The starting design was a helical minibinder of 68 residues, set against Protein yippee-like from Opisthokonta through its first, third and fourth helices. All complexes described here were modelled, and the binding outcomes were predicted from them rather than measured.

Target sequence: MGLSYNIYLNSSKIYGCKNCKTHLSNHDDIISRNFRGQHGKAYLFDNVVNVTESEPNERNMTTGRHIVRDIHCRQCKETVGWKYDKAYEASEKYKEGKFILEGELLCTVS

Starting binder: QNDEEREKRLAKLFLRRVGKYTENQILQILSKKKGGKRFVFIFKLAKENGFSEKEGGKILDYFQRLLQ

The two are predicted to dock like this:
């Protein structure tokens, strides 16, 4: 059992990885529930824990060109969403440093 | 409480603090904007009136739900 282990959240409502229940973020860290991901509904969060990030990749979205990193559950390695590194459109820059978690890949674990 | 009820309460407080717009006026302004321009508009007003970024997002989610 290594020192590089999961952070436990303790708020009233917590989202975890649907596959292994590892904590990913607090409900209170949602910025918006009105996003769409590759698997349906997605949520924009200002903080996510217990994930690893892929190499950055350019993605052309309906809102313009972005640089994103896929994020994976640290415990089970399932893809759970992505992180916005850069948004080229000025009106989209609020996303930078923020995370998408795909609703279909989450469960509540509180 | 459910999320929609919380978002509605925040949006009503937002309208009162801003004071400048009715609900319908906000909806008309947002209907002319797309994507992140809606966020820019709401986040600016929200920040000026003491709301956090997360609260601003919830406020916008309420108005966007009304716009469909």
């Amino acid at each position: 059992m290594g020192l590089s282990y999961n952070i436990y959240l303790n708020s009233s409502k917590i989202y975890g990885c649907k596959n292994c229940k590892t904590h990913l973020s607090n409900h209170d860290d949602i910025i918006s529930r009105n996003f769409r991901g590759q698997h349906g509904k997605a949520y924009l969060f200002d903080n996510v824990v217990n994930v690893t990030e892929s190499e950055p990749n350019e993605r052309n979205m309906t809102t313009g060109r972005h640089i994103v990193r896929d994020i994976h559950c640290r415990q089970c390695k399932e893809t759970v969403g992505w992180k916005y590194d850069k948004a080229y459109e000025a009106s989209e820059k609020y996303k930078e440093g923020k995370f998408i978690l795909e609703g279909e890949l989450l469960c509540t674990v509180s | 409480q459910n999320d929609e009820e919380r978002e509605k309460r925040l949006a009503k407080l937002f309208l009162r603090r801003v004071g400048k717009y009715t609900e319908n006026q906000i909806l008309q302004i947002l209907s002319k904007k797309k994507g992140g321009k809606r966020f820019v508009f709401i986040f600016k007003l929200a920040k000026e009136n003491g709301f956090s970024e997360k609260e601003g997002g919830k406020i916008l989610d309420y108005f966007q739900r009304l716009l469909q």

On the binder's first helix, Asp3 and Glu7 formed salt bridges with target Arg33. On the third, Phe39 and Phe43 rested against target Tyr94, Val40 met target Ser91, and the Gly36 backbone hydrogen-bonded to target Glu92. The fourth helix followed a target loop, with Lys58 bonding to the backbone of target Ile30 and Asp61 to target Ser32, while binder Glu53 and Lys54 paired with opposite charges nearby.

The first design carried p.Phe39Tyr + p.Glu53Arg. Phe39 had packed against target Ser32, Phe35 and Tyr94, and Glu53 had formed a salt bridge with target Lys98. Predicted affinity decreased sharply, and no reliable binding arrangement emerged. An arginine facing Lys98 could have turned attraction into repulsion, although the two changes were not separated.

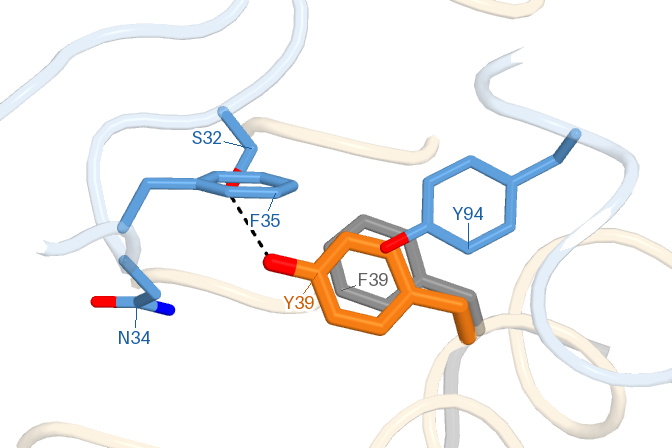
The change p.Phe39Tyr beside target Ser32, Phe35 and Tyr94, with the old side chain gray, the new one orange and target residues blue. In every panel, a dashed line is a polar contact in that particular model; the text counts only contacts that most of the models share.

Next came p.Asp3Gly + p.Asp61His + p.Gln64Gly, again on the starting design. Asp3 had engaged target His27 and Arg33, Asp61 had bonded to target Ser32 and the Arg33 backbone, and Gln64 had grazed target Asn34. The set was predicted to be very harmful, and the binder could not be placed with confidence. Losing two carboxylates and adding helix-loosening glycines may both have mattered.

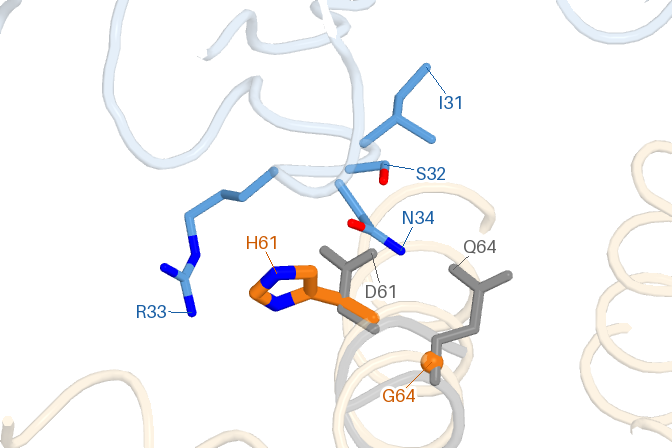
The changes p.Asp61His + p.Gln64Gly, overlaid on the earlier pose, by target Ile31 to Asn34.

In p.Glu4Tyr + p.Lys37Asp, the old residues had only brushed the target, Glu4 at Arg33 and Lys37 at Ser91. The pair was expected to reduce affinity. Tyr4 found no steady partner, while Asp37 stayed at the fringe of Ser91. Removing a negative charge near Arg33 was one plausible cost.

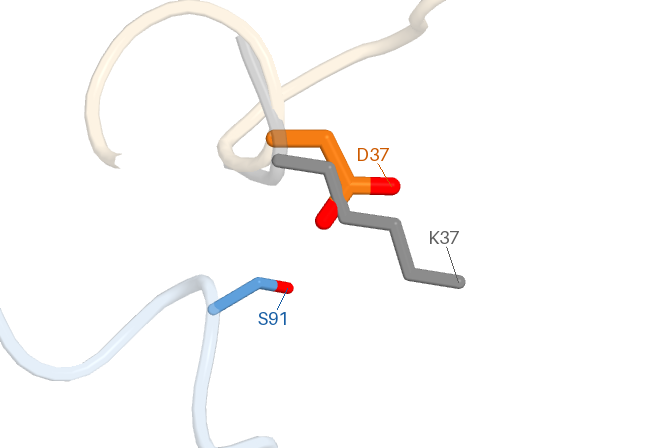
The change p.Lys37Asp near target Ser91.

Another design combined p.Glu4Asp + p.Phe39Tyr + p.Glu53Met, altering the light contact with target Arg33, the ring against target Ser32, Phe35 and Tyr94, and the salt bridge to target Lys98. Predicted affinity increased, and this became the working design. Asp4 formed a salt bridge with Arg33, Tyr39 kept the ring's packing and added a hydrogen bond to Ser32, and Met53 lay against Tyr94 and Lys98. These gains apparently outweighed binder Lys54 losing its hold on target Asp46. Since Tyr39 was also in the first design, Arg53 looked the likelier liability there.

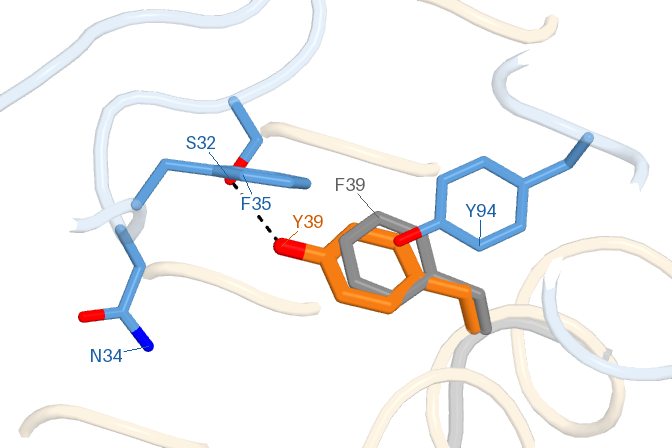
The change p.Phe39Tyr among target Ser32, Asn34, Phe35 and Tyr94.

On that background, p.Asp4Glu + p.Lys37Asp + p.Gly57Phe replaced the new partner of target Arg33 and two residues that skimmed target Ser91 and Ile31, respectively. The result was computed to be strongly unfavorable, with no dependable pose. A phenyl ring may not have fitted where glycine had let the helix approach the target.

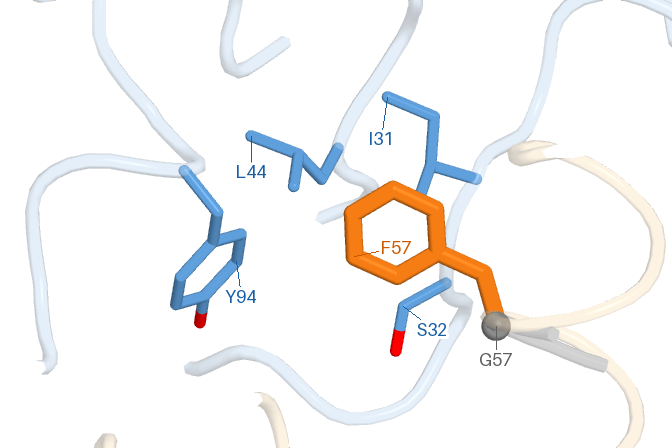
The change p.Gly57Phe, overlaid on the earlier pose, with target Ile31, Ser32, Leu44 and Tyr94.

Before p.Asp3Thr + p.Gly35Gln, Asp3 had hydrogen-bonded to target His27, and binder Gly35 had lightly met target Thr63 and Glu92. Predicted affinity fell steeply. The binder's placement became uncertain, so contacts offered no explanation, though neutral threonine may have been a poorer partner for the histidine.

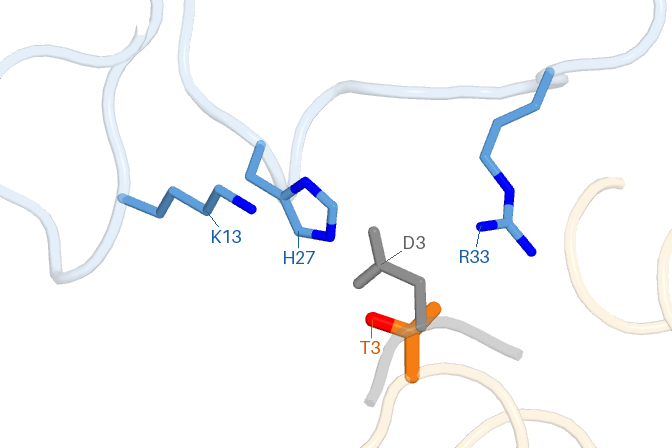
The change p.Asp3Thr with target Lys13, His27 and Arg33.

With p.Val40Ser + p.Arg65Glu, the binder exchanged a valine packed on target Ser91 and an arginine close to the like charge of target Arg33. This was expected to reduce affinity greatly, and no convincing complex formed. Relieving repulsion can help, but serine offered less packing surface, and Glu65 may have crowded the binder's other acids around Arg33.

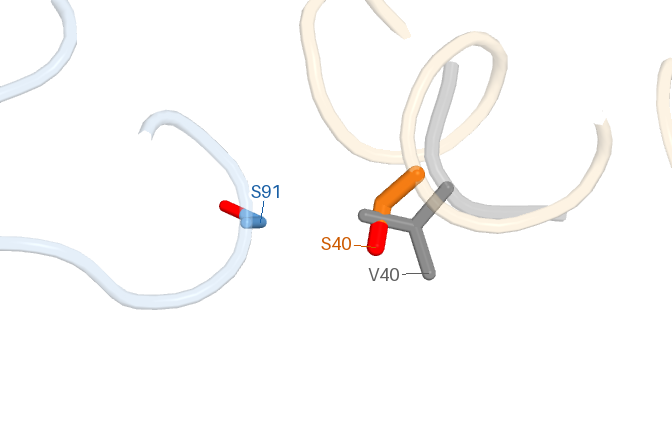
The change p.Val40Ser beside target Ser91.

The design p.Asp3Ser + p.Lys58Arg altered the hydrogen-bond partners of target His27 and of the target Ile30 backbone. It was predicted to be highly harmful and gave no trustworthy pose. Both replacements could still form hydrogen bonds in principle, which suggested that reach, shape or the aspartate's charge mattered.

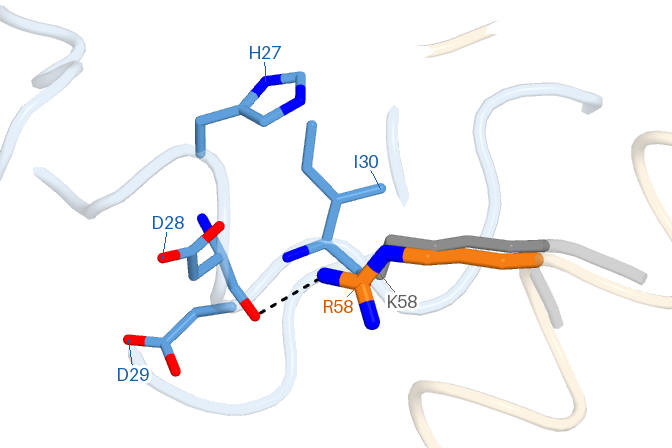
The change p.Lys58Arg alongside target His27 to Ile30.

The pair p.Gly35Lys + p.Gln64Ala involved marginal contacts, those of Gly35 with target Thr63 and Glu92 and of Gln64 with target Asn34. It was expected to enhance affinity, and both changes entered the working design. Binder Lys35 hydrogen-bonded to the Asn34 backbone and packed on target Phe35, while Ala64 remained peripheral. Binder Asp3, Met53 and Lys54 also gained packing on target Arg33, Ile31 and Asp46, respectively. Lysine's long reach probably contributed, and both replacements may have steadied their helices.

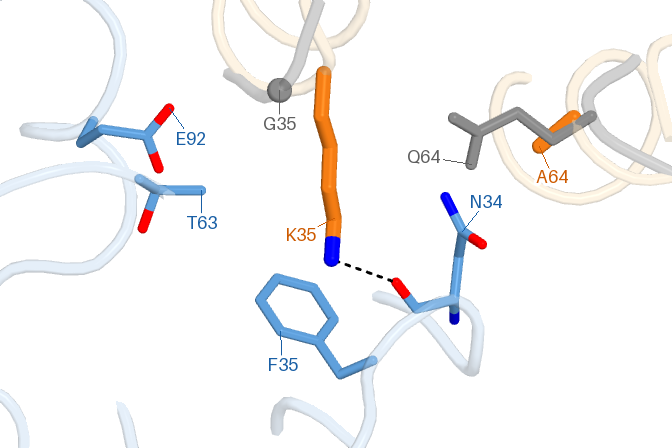
The changes p.Gly35Lys + p.Gln64Ala with target Asn34, Phe35, Thr63 and Glu92.

Then came p.Asp3Ala + p.Lys54Gln + p.Asp61Leu. Asp3 had contacted target His27 and Arg33, Lys54 had lain against target Asp29 and Asp46, and Asp61 had bonded to target Ser32 and the backbone of Arg33 and Asn34. Predicted affinity dropped greatly, leaving the pose unresolved. Three charges had gone at once, and a leucine side chain could not accept the loop's hydrogen bonds, so several causes were plausible.

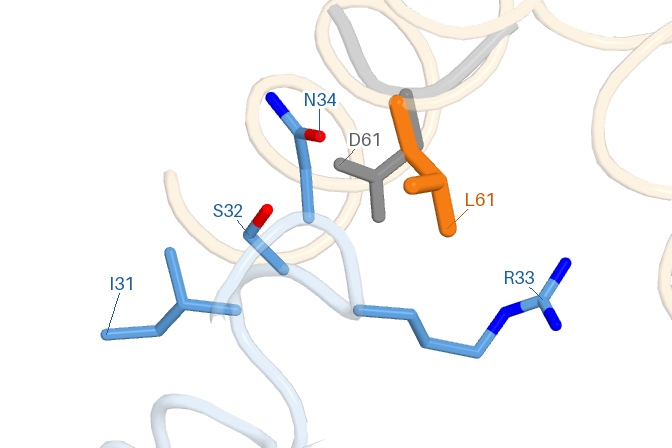
The change p.Asp61Leu, overlaid on the earlier pose, by target Ile31 to Asn34.

In p.Asp61Asn + p.Ala64Glu, the same loop-binding aspartate was replaced together with the alanine bordering target Asn34. The combination was computed to be very unfavorable, and no settled arrangement appeared. Asparagine has aspartate's size but trades an acceptor for a donor and lacks its charge, which may have suited the loop poorly. Glu64 could also have contributed.

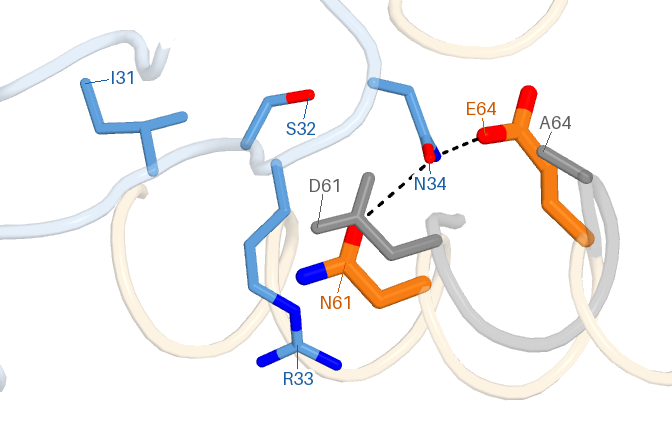
The changes p.Asp61Asn + p.Ala64Glu near target Ser32, Arg33 and Asn34.

The changes p.Phe43Lys + p.Lys54Asn replaced a ring resting on target Tyr94 and the lysine salt-bridged to target Asp29. A large decrease in predicted affinity followed, without a credible pose. Putting charge into an aromatic contact and removing it from an acidic patch were both likely costs.

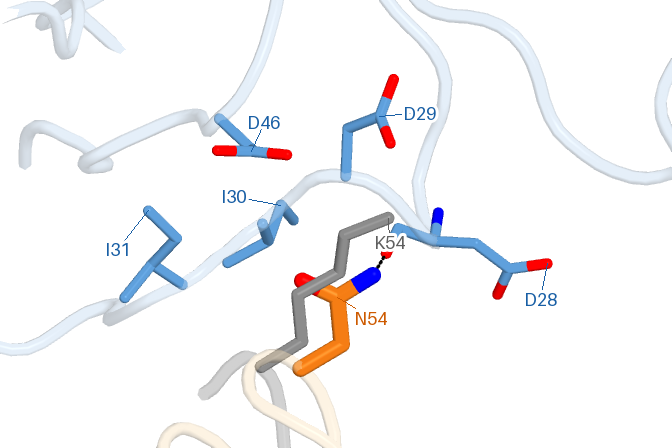
The change p.Lys54Asn with target Asp28 to Ile31 and Asp46.

The design p.Lys37Gln + p.Lys54Ser exchanged two lysines, one just reaching target Ser91 and the other lying against target Asp29 and Asp46. It was predicted to be very harmful. Ser54 bonded to the backbone of target Asp28 and Ile30, binder Arg6 paired with Asp28, and binder Phe43 and Lys58 gained contacts with target Ile31. However, the Asp29 salt bridge was gone, as were binder Gly36's bond to target Glu92 and binder Asp61's packing on target Arg33. The new contacts apparently could not replace the old.

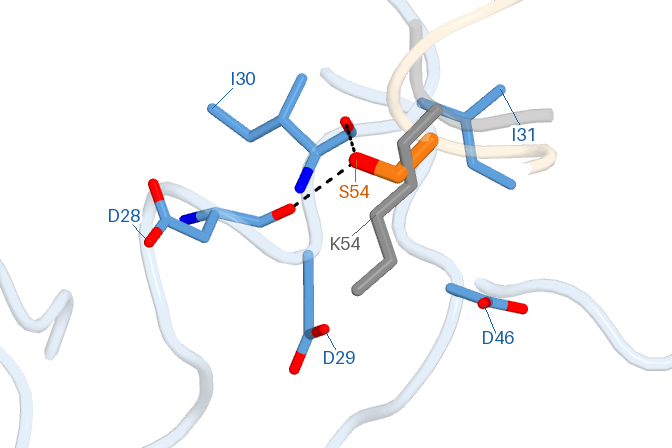
The change p.Lys54Ser with target Asp28, Asp29, Ile30 and Asp46.

Two charges were reversed in p.Lys8Glu + p.Lys37Glu. Lys8 had made no lasting target contact, and Lys37 had only grazed target Ser91. The pair was computed to be favorable and joined the working design. Glu8 still had no steady partner and Glu37 still grazed Ser91, so contacts did not explain the gain. Longer-range electrostatics was one possibility.

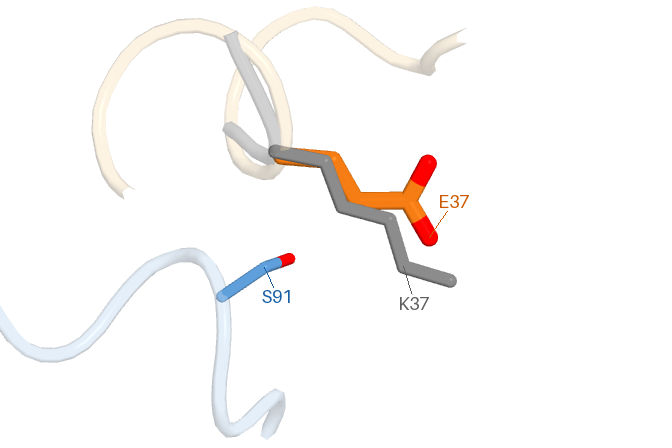
The change p.Lys37Glu near target Ser91.

The set p.Asn2Ser + p.Lys33Met + p.Phe51Leu changed binder loop residues that had no persistent contact with the target. It was predicted to be harmless but no real help, and the working design stayed as it was. The replacements also stayed clear of the interface, which probably explained the tolerance.

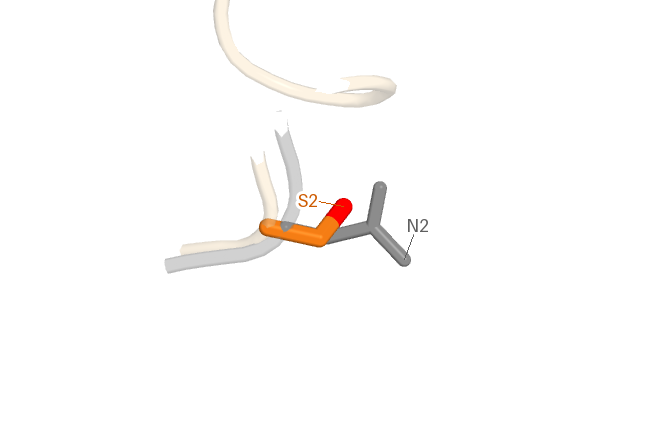
The change p.Asn2Ser, with no target residue close enough to draw.

In p.Asp4Tyr + p.Glu37Asn, the outgoing acids had formed a salt bridge with target Arg33 and a faint contact with target Ser91, respectively. Predicted affinity decreased. Tyr4 packed on Arg33, and binder Asp3 and Arg6 gained salt bridges to target Arg33 and Asp28, but binder Gly36 lost its bond to target Glu92. Both designs with Tyr4 had now lost ground, consistent with a preference for an acid there, though both also changed position 37.

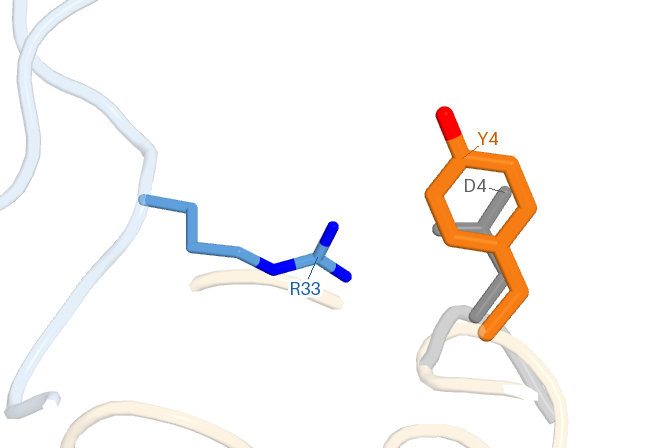
The change p.Asp4Tyr beside target Arg33.

The pair p.Gly36His + p.Lys58Ile replaced the glycine whose backbone bonded to target Glu92 and a lysine that by then only skimmed target Ile30 and Ile31. It was expected to reduce affinity severely, and the binder found no reliable position. Histidine may have been too bulky for the close approach that glycine allowed.

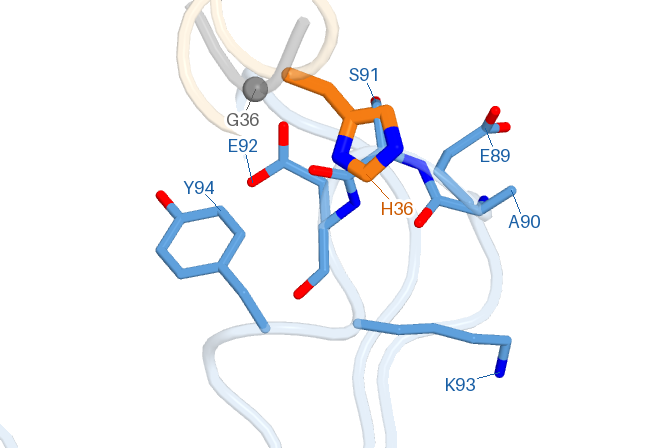
The change p.Gly36His, overlaid on the earlier pose, with target Glu89 to Tyr94.

With p.Asp3Leu + p.Tyr39Lys + p.Phe43Ile, the partner of target His27 changed along with both rings on target Tyr94, one of which also met target Ser32 and Phe35. The outcome was computed to be strongly unfavorable, with the complex poorly defined. Dismantling the aromatic cluster was a likely cause, alongside the loss of Asp3.

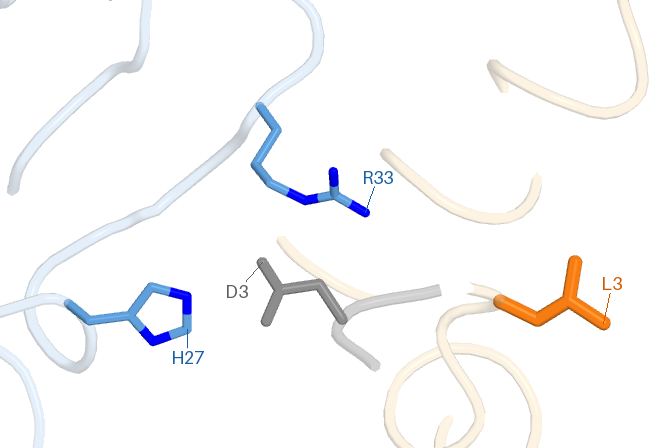
The change p.Asp3Leu, overlaid on the earlier pose, by target His27 and Arg33.

The design p.Asp3Gln + p.Met53Asp + p.Lys54Val again altered the partner of target His27, plus the methionine lying on target Ile31, Tyr94 and Lys98 and the lysine bridging target Asp29 and Asp46. Predicted affinity decreased greatly, and no clear pose remained. Aspartate probably could not reproduce methionine's nonpolar packing, nor valine the lysine's charge pairing.

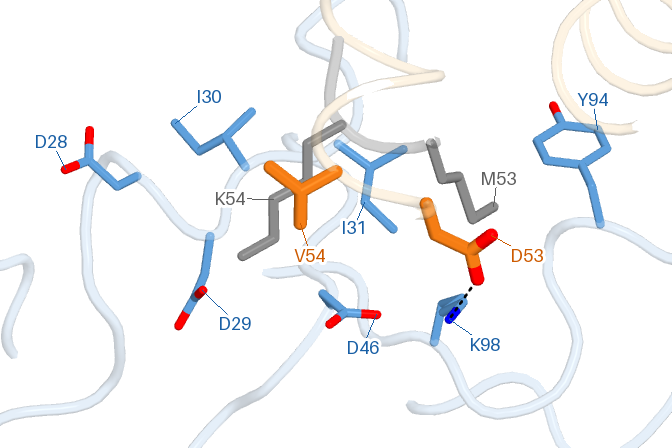
The changes p.Met53Asp + p.Lys54Val among target Asp29, Ile31, Asp46, Tyr94 and Lys98.

The best design overall carried p.Glu4Asp + p.Lys8Glu + p.Gly35Lys + p.Lys37Glu + p.Phe39Tyr + p.Glu53Met + p.Gln64Ala. Its predicted affinity was far higher than that of the start, and its interface was modelled with confidence.

Final binder: QNDDEREERLAKLFLRRVGKYTENQILQILSKKKKGERYVFIFKLAKENGFSMKEGGKILDYFARLLQ

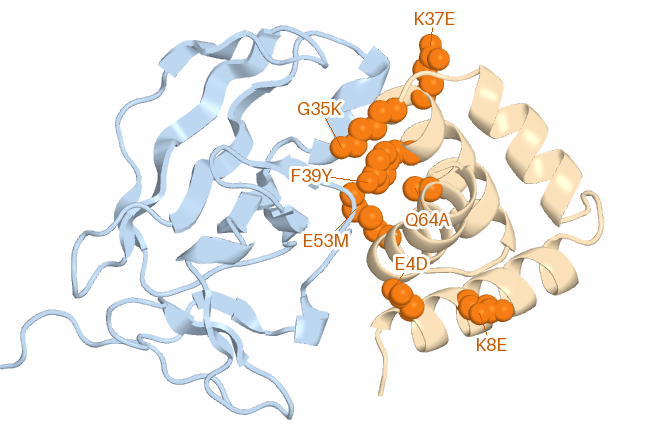
The whole final complex, with the target pale blue, the binder pale orange and side chains that differ from the start as orange spheres.

The predictions favored a binder with acids at positions 3, 4 and 7 facing target His27 and Arg33, an aspartate at 61 bonding to the loop around target Ser32, and a lysine at 54 against target Asp29 and Asp46. Around target Tyr94 they favored aromatic and nonpolar packing: tyrosine at 39, which also bonded to Ser32, phenylalanine at 43 and methionine at 53. Lysine at 35, glycine at 36 and valine at 40 completed the third helix's contacts.

The predictions disfavored every design that replaced binder Asp3, Phe43, Lys54 or Asp61, even with a similar residue, as well as those with bulky side chains in place of Gly36 or Gly57, while binder loop positions 2, 33 and 51 tolerated the changes tried. Because changes always came in groups, each preference for a single position remained an inference.